# Shaping a minibinder for a nucleotidyltransferase substrate binding protein

A tyrosine in a loop with two prolines marks one edge of this site, beside a helix rich in isoleucine. The target is a nucleotidyltransferase substrate binding protein from Cyclobacteriaceae, possibly one domain of it.

Target sequence: MKKTSISYTVSFERFRAALEDLREMTERAKAKGLLETQRQEIVQAFESTHDLALETMNGYFQAQGRAPFSGSRDTTVEAFNEDLIDDGQGWLDMIIFRIKYNPLYPGDYLGSLSDSVVKKYITLLGNFERNFQNKAGS

Starting minibinder, 68 residues: QESFEEAFERFMRDLAFVGDLSRRRRRQFRRLFREFMENPGQSDEARRRFFRRIMEVLFGPDFAERYQ

Folding the sequences together gives this model.
Amino acid sequence: MKKTSISYTVSFERFRAALEDLREMTERAKAKGLLETQRQEIVQAFESTHDLALETMNGYFQAQGRAPFSGSRDTTVEAFNEDLIDDGQGWLDMIIFRIKYNPLYPGDYLGSLSDSVVKKYITLLGNFERNFQNKAGS
Amino acid sequence: QESFEEAFERFMRDLAFVGDLSRRRRRQFRRLFREFMENPGQSDEARRRFFRRIMEVLFGPDFAERYQ
């Protein structure tokens, strides 16, 4: 067993499980639409899945002998530089939306964030799954 | 009752997701947060100005063009 494979491999399997749960939610939303409580559930599941993706990225960088990045922006930039994600701007938009989904920011972003997850972010997360499996799985 | 310091630290934890916050950035955010908390009306305009300033610090000078 490789000394570093356990940490990011465990994180990646947790990410894949979270992604499958999120996919089920987004497919139901496409078929039946969203109630307000379902929008909250999708946002929470998205945030968990996104966190696990970032954890997996940092674990992979640690396996290369690098210190982990302290936050989502630098992690995302490096993941793009390493070809783990295809759409750097889309991933930065995820970060911005999560910040806007905040009681201090004026307006209601639950609807727009949950819609963006269904329409775009689920695909971006799936692209990361594929890219990571191809790069780190070999 | 939450003190100013407790409210500010909770706010800073929300921002830590984005990246490591230098002492200079923390000082900038503290100033902005104090100005916002001292505005008892806290209108949508005041909240929008506060958030715009936070985002400009976090994401650079072209934020207003991209994210309104």

All structures and outcomes here are computed rather than measured, so real binding may differ. Each variant mutates the working design, the best binder so far, and is compared with it.

## The target's loops and the helices beside them

The starting design has no reliable placement on the target, so its Arg47 has no assignable contacts. What does Arg47Phe, in the third helix, do?

Predicted affinity increases, and this becomes the working design. The binder now settles with Phe47 against target Tyr101 and Pro103, whose rings probably offer it a nonpolar foothold.

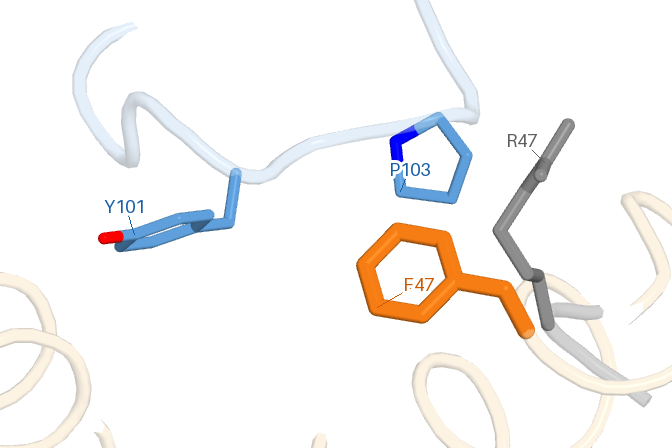
Arg47Phe, old side chain gray and new orange, with target Tyr101 and Pro103 in blue. Each close-up shows one of several predicted models, with close polar atoms joined by dashes; the discussion ignores those that don't recur across predictions.

Binder loop residue Phe17 hydrogen-bonds through its backbone to target Ser72 and packs among His50, Leu54, Ile95 and Arg98. Phe59, in the third helix, covers target Arg73, Leu92 and Ile96. What if Phe17Gly and Phe59His accompany the reversal Phe47Arg?

Predicted affinity decreases, and the placement becomes uncertain. Losing three phenyl rings plausibly removes too much packing, though their shares cannot be separated.

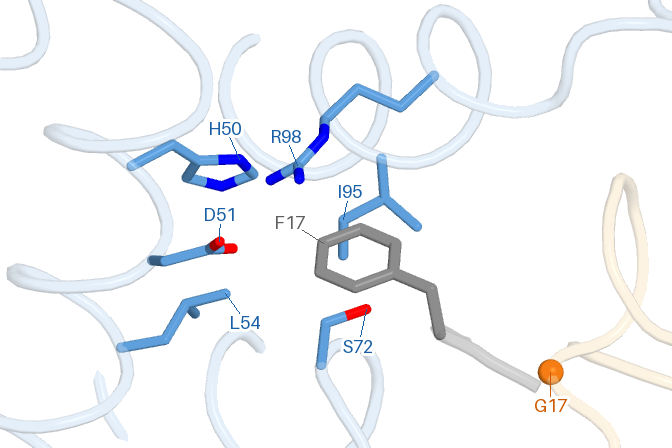
Phe17Gly with target His50, Leu54, Ser72 and Ile95.

Asp14, in the binder's first helix, only grazes target Ile99, Lys100 and Tyr101. How does Asp14Gly fare?

Predicted affinity is about unchanged, and the mutation is not kept. Glycine still brushes target Ile99, while binder Asp20 loses its backbone hydrogen bond to target Ser70. The Asp14 side chain apparently contributes little.

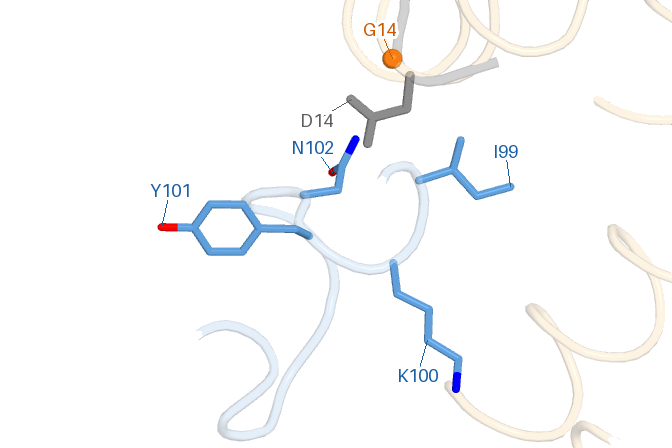
Asp14Gly with target Ile99, Lys100 and Tyr101.

What happens when Phe17Gly and Phe59His come with Asp20Tyr, at the loop position whose backbone bonds to target Ser70?

The result is a decrease in predicted affinity, with no dependable pose. Phe47 is present this time, so it seems unable to make up for these three changes.

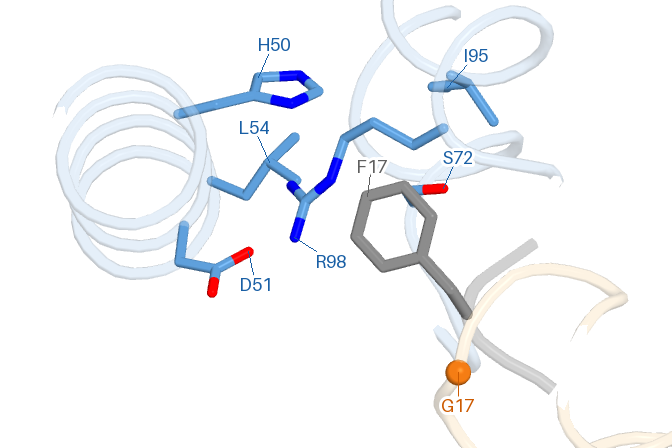
Phe17Gly with target His50, Leu54, Ile95 and Arg98.

Binder Asp14 has only light contacts, Gly19 skims target Ser70 and Gly71, and Tyr67 in the fourth helix has no lasting partner. What comes of Asp14Ile, Gly19His and Tyr67Gln?

Predicted affinity decreases, and the binder has no clear placement. The sparse original contacts do not explain why.

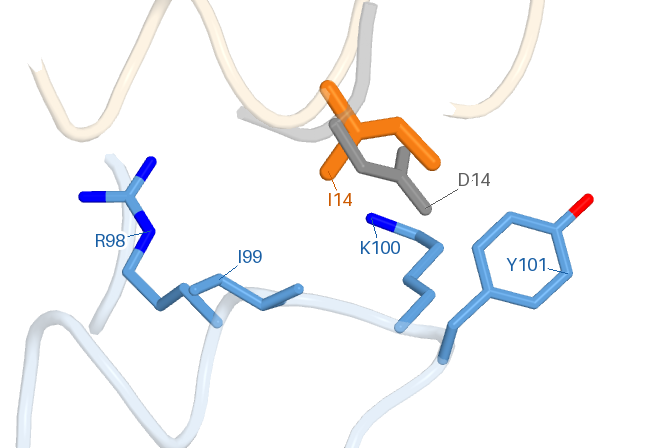
Asp14Ile with target Arg98, Ile99, Lys100 and Tyr101.

Next to the well-packed Phe17, binder Val18 forms backbone hydrogen bonds with target Ser72 and Arg73 and rests on Ile95 and Ile99. How do Phe17Glu and Val18Ala perform?

Predicted affinity decreases sharply, and no reliable pose emerges. A charge among largely nonpolar neighbours and a shortened hydrophobic side chain could both unseat the loop.

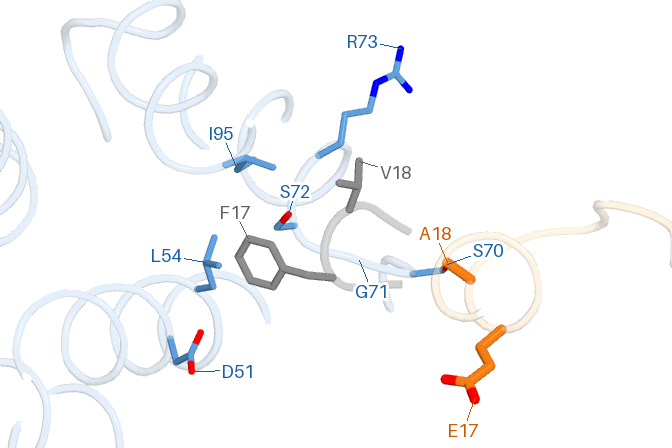
Phe17Glu and Val18Ala with target Leu54, Ser72, Arg73 and Ile95.

What about Phe17Tyr, Val18Leu and Asp20Asn, in the same loop along target Ser70, Ser72 and Arg73?

These also decrease predicted affinity and leave the placement unresolved. Each resembles the residue it replaces, suggesting that at least one position is sensitive to exact shape or polarity.

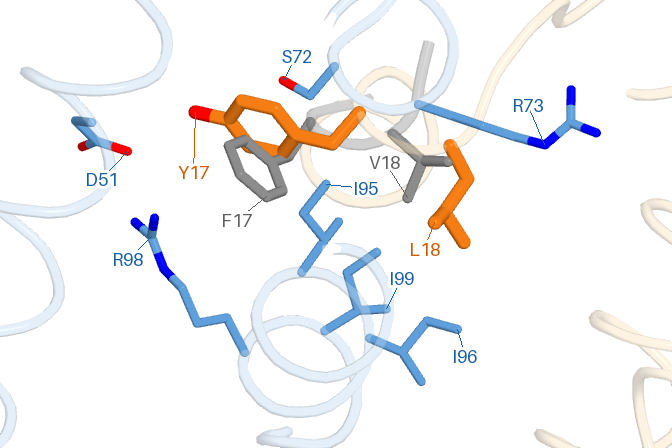
Phe17Tyr and Val18Leu with target Ser72, Arg73, Ile95 and Ile99.

What does Phe17Met do alone, replacing the ring that lies against target His50 and Leu54?

Predicted affinity decreases, again without a settled pose. Methionine is hydrophobic but flexible, so this arrangement probably depends on phenylalanine's flat, rigid shape.

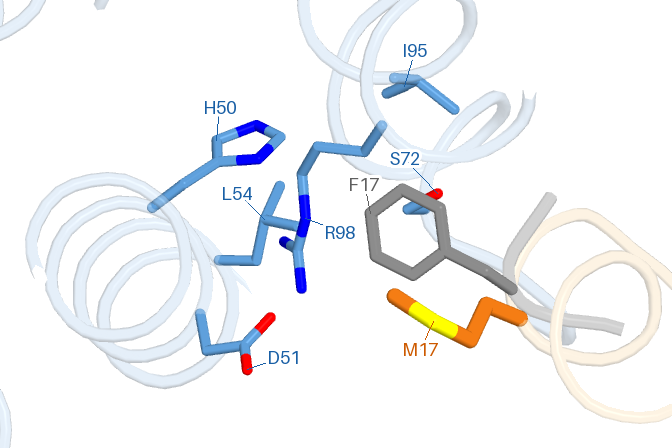
Phe17Met with target His50, Leu54, Ser72 and Ile95.

## The binder's helices and the edges of the site

Binder Asp14 grazes target Tyr101, Phe47 leans on that same tyrosine, and Phe59 meets target Arg73, Leu92 and Ile96. What follows from Asp14Lys, Phe47Arg and Phe59Tyr?

Predicted affinity increases greatly, and all three are carried forward. Lys14 forms a salt bridge with target Glu47, packs on Tyr101 and hydrogen-bonds to its backbone. Arg47 lies on target Leu104 and Pro106, and Tyr59 on target Arg73.

The pose shifts: binder Phe36 reaches target Leu104, binder Asp44 and Arg48 reach target Pro106, and binder Phe17 leaves target Ser72. The new charge pair may favor this arrangement, in which position 47 does without a ring, but no mutation is isolated.

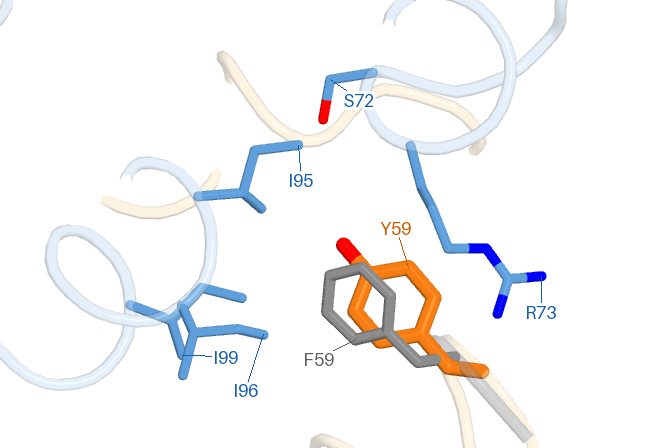
Phe59Tyr with target Arg73, Ile95, Ile96 and Ile99.

With Tyr59 on target Arg73 and the binder's terminal Gln68 brushing target Lys100 and Tyr105, what do Tyr59His and Gln68Asp do?

There is a large decrease in predicted affinity. His59 meets target Gly71 instead, binder Phe63 leaves target Ile96, and binder Tyr67 loses its hydrogen bond to target Gln89. Binder Arg66 also approaches target Arg73, so lost packing and charge repulsion may both contribute.

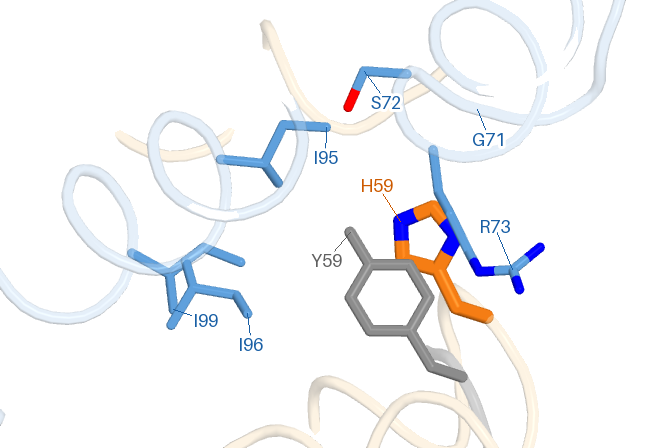
Tyr59His with target Gly71, Arg73 and Ile96.

Binder Tyr67 hydrogen-bonds to target Gln89 and Asp93, packs on Ile96 and makes a backbone bond to Lys100. What if Tyr67Phe joins Lys14Pro and Tyr59Phe, at the partners of target Glu47 and Arg73?

Predicted affinity holds roughly steady, so the working design stays. Pro14 has no stable contact, while Phe59 keeps target Arg73. Phe67 packs on target Ile96, Ile99, Lys100 and Tyr105, and binder Arg66 gains a salt bridge with target Asp93. These gains may offset the losses at position 14.

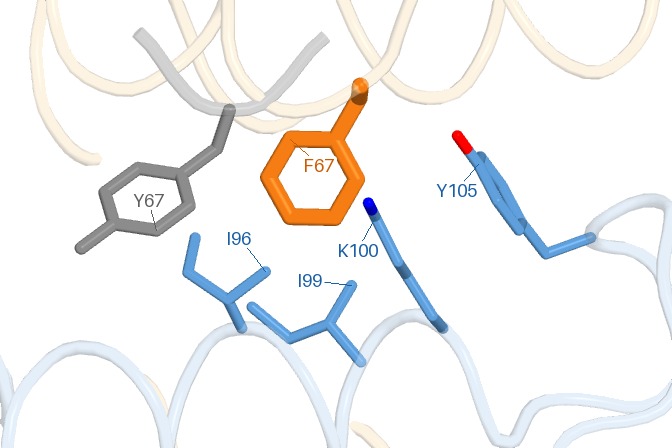
Tyr67Phe with target Ile96, Ile99, Lys100 and Tyr105.

Binder Val18 now bonds to target Ser72 and touches Ile99; binder Arg48 rests on target Pro106; and binder Phe63 covers target Arg73 and Ile96. How do Val18Tyr, Arg48Ile and Phe63Glu fare?

Predicted affinity decreases steeply, and the binder cannot be placed reliably. Tyrosine may crowd the loop, and glutamate is probably a poor cover for an isoleucine, even with arginine nearby.

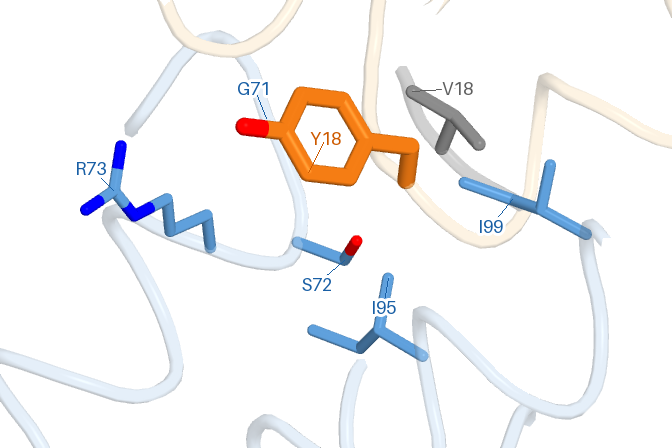
Val18Tyr with target Ser72, Arg73, Ile95 and Ile99.

Binder Phe51 nestles among target Ile99, Asn102, Leu104 and Tyr105. Binder Phe36 shares that leucine, and Asp20 pairs backbones with target Ser70. What is the effect of Asp20Asn, Phe36Asn and Phe51Asp?

A large decrease in predicted affinity follows, with no trustworthy pose. Replacing two rings around target Leu104 with polar groups is a likely cause, although Asp20Asn cannot be excluded.

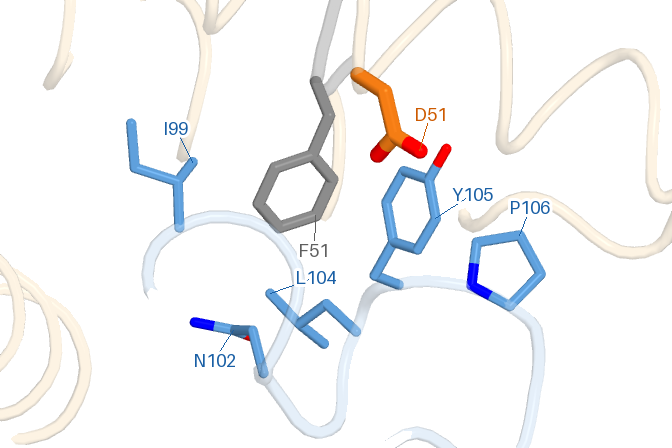
Phe51Asp with target Ile99, Asn102, Leu104 and Tyr105.

## The target's isoleucine face and its surroundings

Binder Ser22 has no regular partner, whereas Tyr67 bonds to target Gln89 and Asp93. What do Ser22Asp and Tyr67Leu change?

Predicted affinity stays about level, and neither is kept. Asp22 remains free, while Leu67 packs on target Ile96, Ile99 and Lys100 and makes a backbone bond to Tyr105. Binder Arg66 pairs with target Asp93. The new contacts seem to balance tyrosine's lost hydrogen bonds.

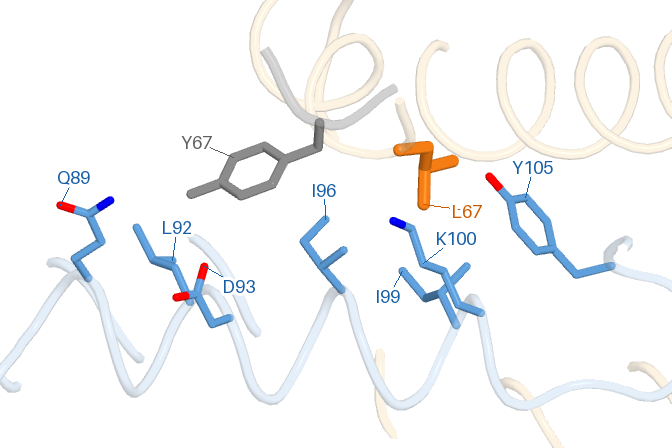
Tyr67Leu with target Gln89, Asp93, Ile96 and Ile99.

And if Tyr67Leu comes with Phe29Gly, at a second-helix position with no persistent target contact?

Predicted affinity increases, and both enter the working design. Leu67 again meets target Ile99, Lys100 and Tyr105. Binder Phe17, Phe33 and Phe63 gain contacts with target Ser72, Leu104 and Ile95 respectively, while binder Tyr59 leaves target Arg73. Gly29 has no steady contact, so any benefit from it is presumably indirect, perhaps through helix repacking.

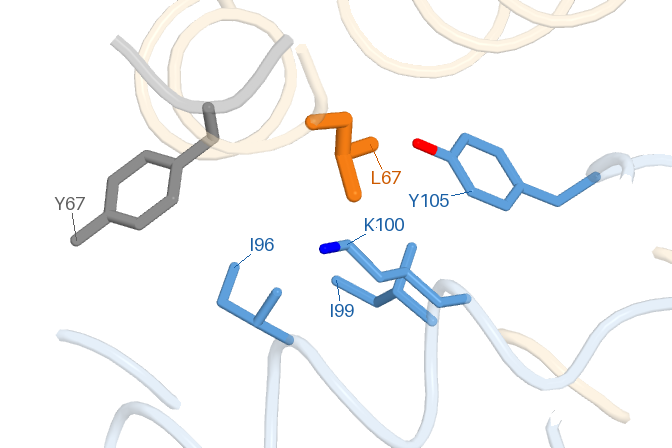
Tyr67Leu with target Ile96, Ile99, Lys100 and Tyr105.

Binder Asp20 pairs backbones with target Ser70. In the binder's third helix, Met55 touches target Ile99 and Leu58 lacks a steady partner. How do Asp20Gly, Met55Val and Leu58Phe perform?

Together they increase predicted affinity and are kept. Val55 retains target Ile99, while Gly20 and Phe58 skim target Ser70. Binder Leu15 gains packing on target Ile99 and Asn102, and binder Arg13 gains a backbone bond to target Arg98, as binder Lys14 releases target Arg98 and Tyr101. A more flexible loop might let the first helix resettle, but the three effects are inseparable.

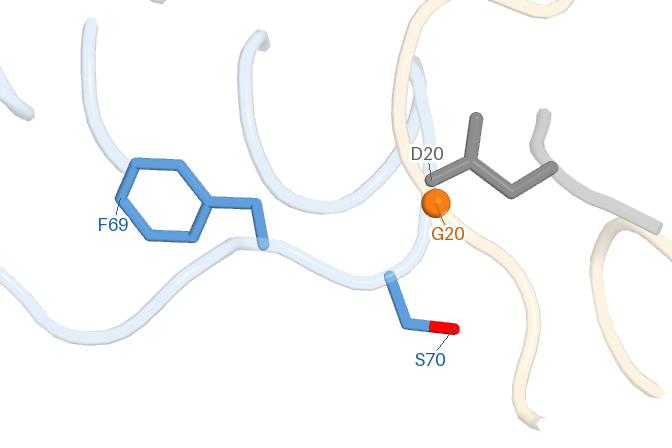
Asp20Gly with target Phe69 and Ser70.

Binder Tyr59 now packs on target Arg73, Ile95 and Ile99. Binder Asp62 forms a salt bridge with that arginine, and Leu21 has no lasting contact. What results from Leu21Asn, Tyr59His and Asp62Glu?

Predicted affinity decreases. His59 keeps only the arginine, Glu62 hardly reaches it, and Asn21 grazes target Ser70 and Gly71. Binder Val18 also loses its backbone pairing with target Ser72. Reduced packing and the lost salt bridge probably both matter; keeping a charge does not guarantee keeping its geometry.

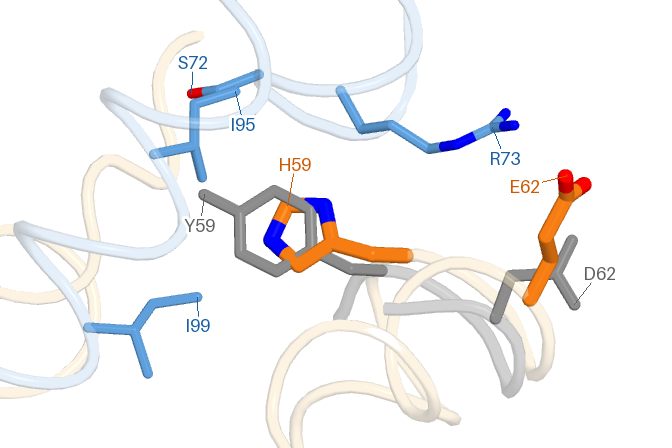
Tyr59His and Asp62Glu with target Arg73, Ile95 and Ile99.

Binder Asp44 and Arg48 rest on target Pro106, and binder Leu67 on target Ile99 and Lys100. What about Asp44Lys, Arg48Glu and Leu67Val?

Predicted affinity decreases markedly. Lys44 and Val67 keep the earlier contacts, but Glu48 only brushes target Pro106. Binder Arg47 loses that proline and its hydrogen bond to the backbone of target Leu104. The charge reversals may disturb this edge, though the contacts explain the size of the drop only partly.

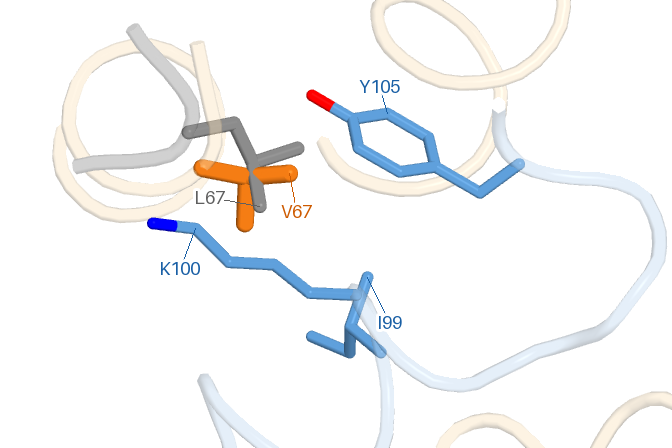
Leu67Val with target Ile99, Lys100 and Tyr105.

## The whole interface

The best design carries Asp14Lys, Asp20Gly, Phe29Gly, Met55Val, Leu58Phe, Phe59Tyr and Tyr67Leu, with Arg47 restored. Its predicted affinity is far above the start's, and its interface is modelled with confidence.

Final sequence: QESFEEAFERFMRKLAFVGGLSRRRRRQGRRLFREFMENPGQSDEARRRFFRRIVEVFYGPDFAERLQ

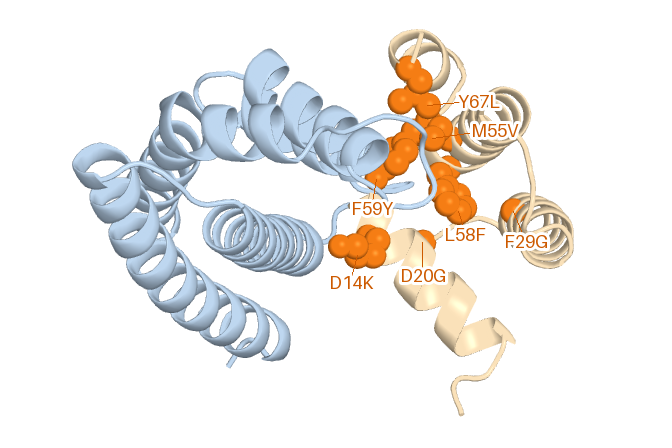
The final complex, target pale blue and binder pale orange, with side chains that differ from the start as orange spheres.

The predictions favor hydrophobic cover for target Ile95, Ile96 and Ile99, supplied by binder Leu15, Phe51, Val55, Tyr59, Phe63 and Leu67. They favor rings at binder positions 11, 36 and 51 around target Leu104, and arginines at 47 and 48 along target Pro106. The binder loop does best with Phe17 and a compact Val18, whose backbone pairs with target Ser72. Complementary charges complete the interface: binder Lys14 with target Glu47, binder Arg13 with target Asp51 and Glu55, and binder Asp62 with target Arg73.

In the binder, the predictions disfavor replacing Phe17, at least in the earlier pose. On the evidence of combined mutations, they also disfavor resizing Val18, histidine at 59, polar replacements for the rings at 36, 51 and 63, and reversed charges at 44 and 48.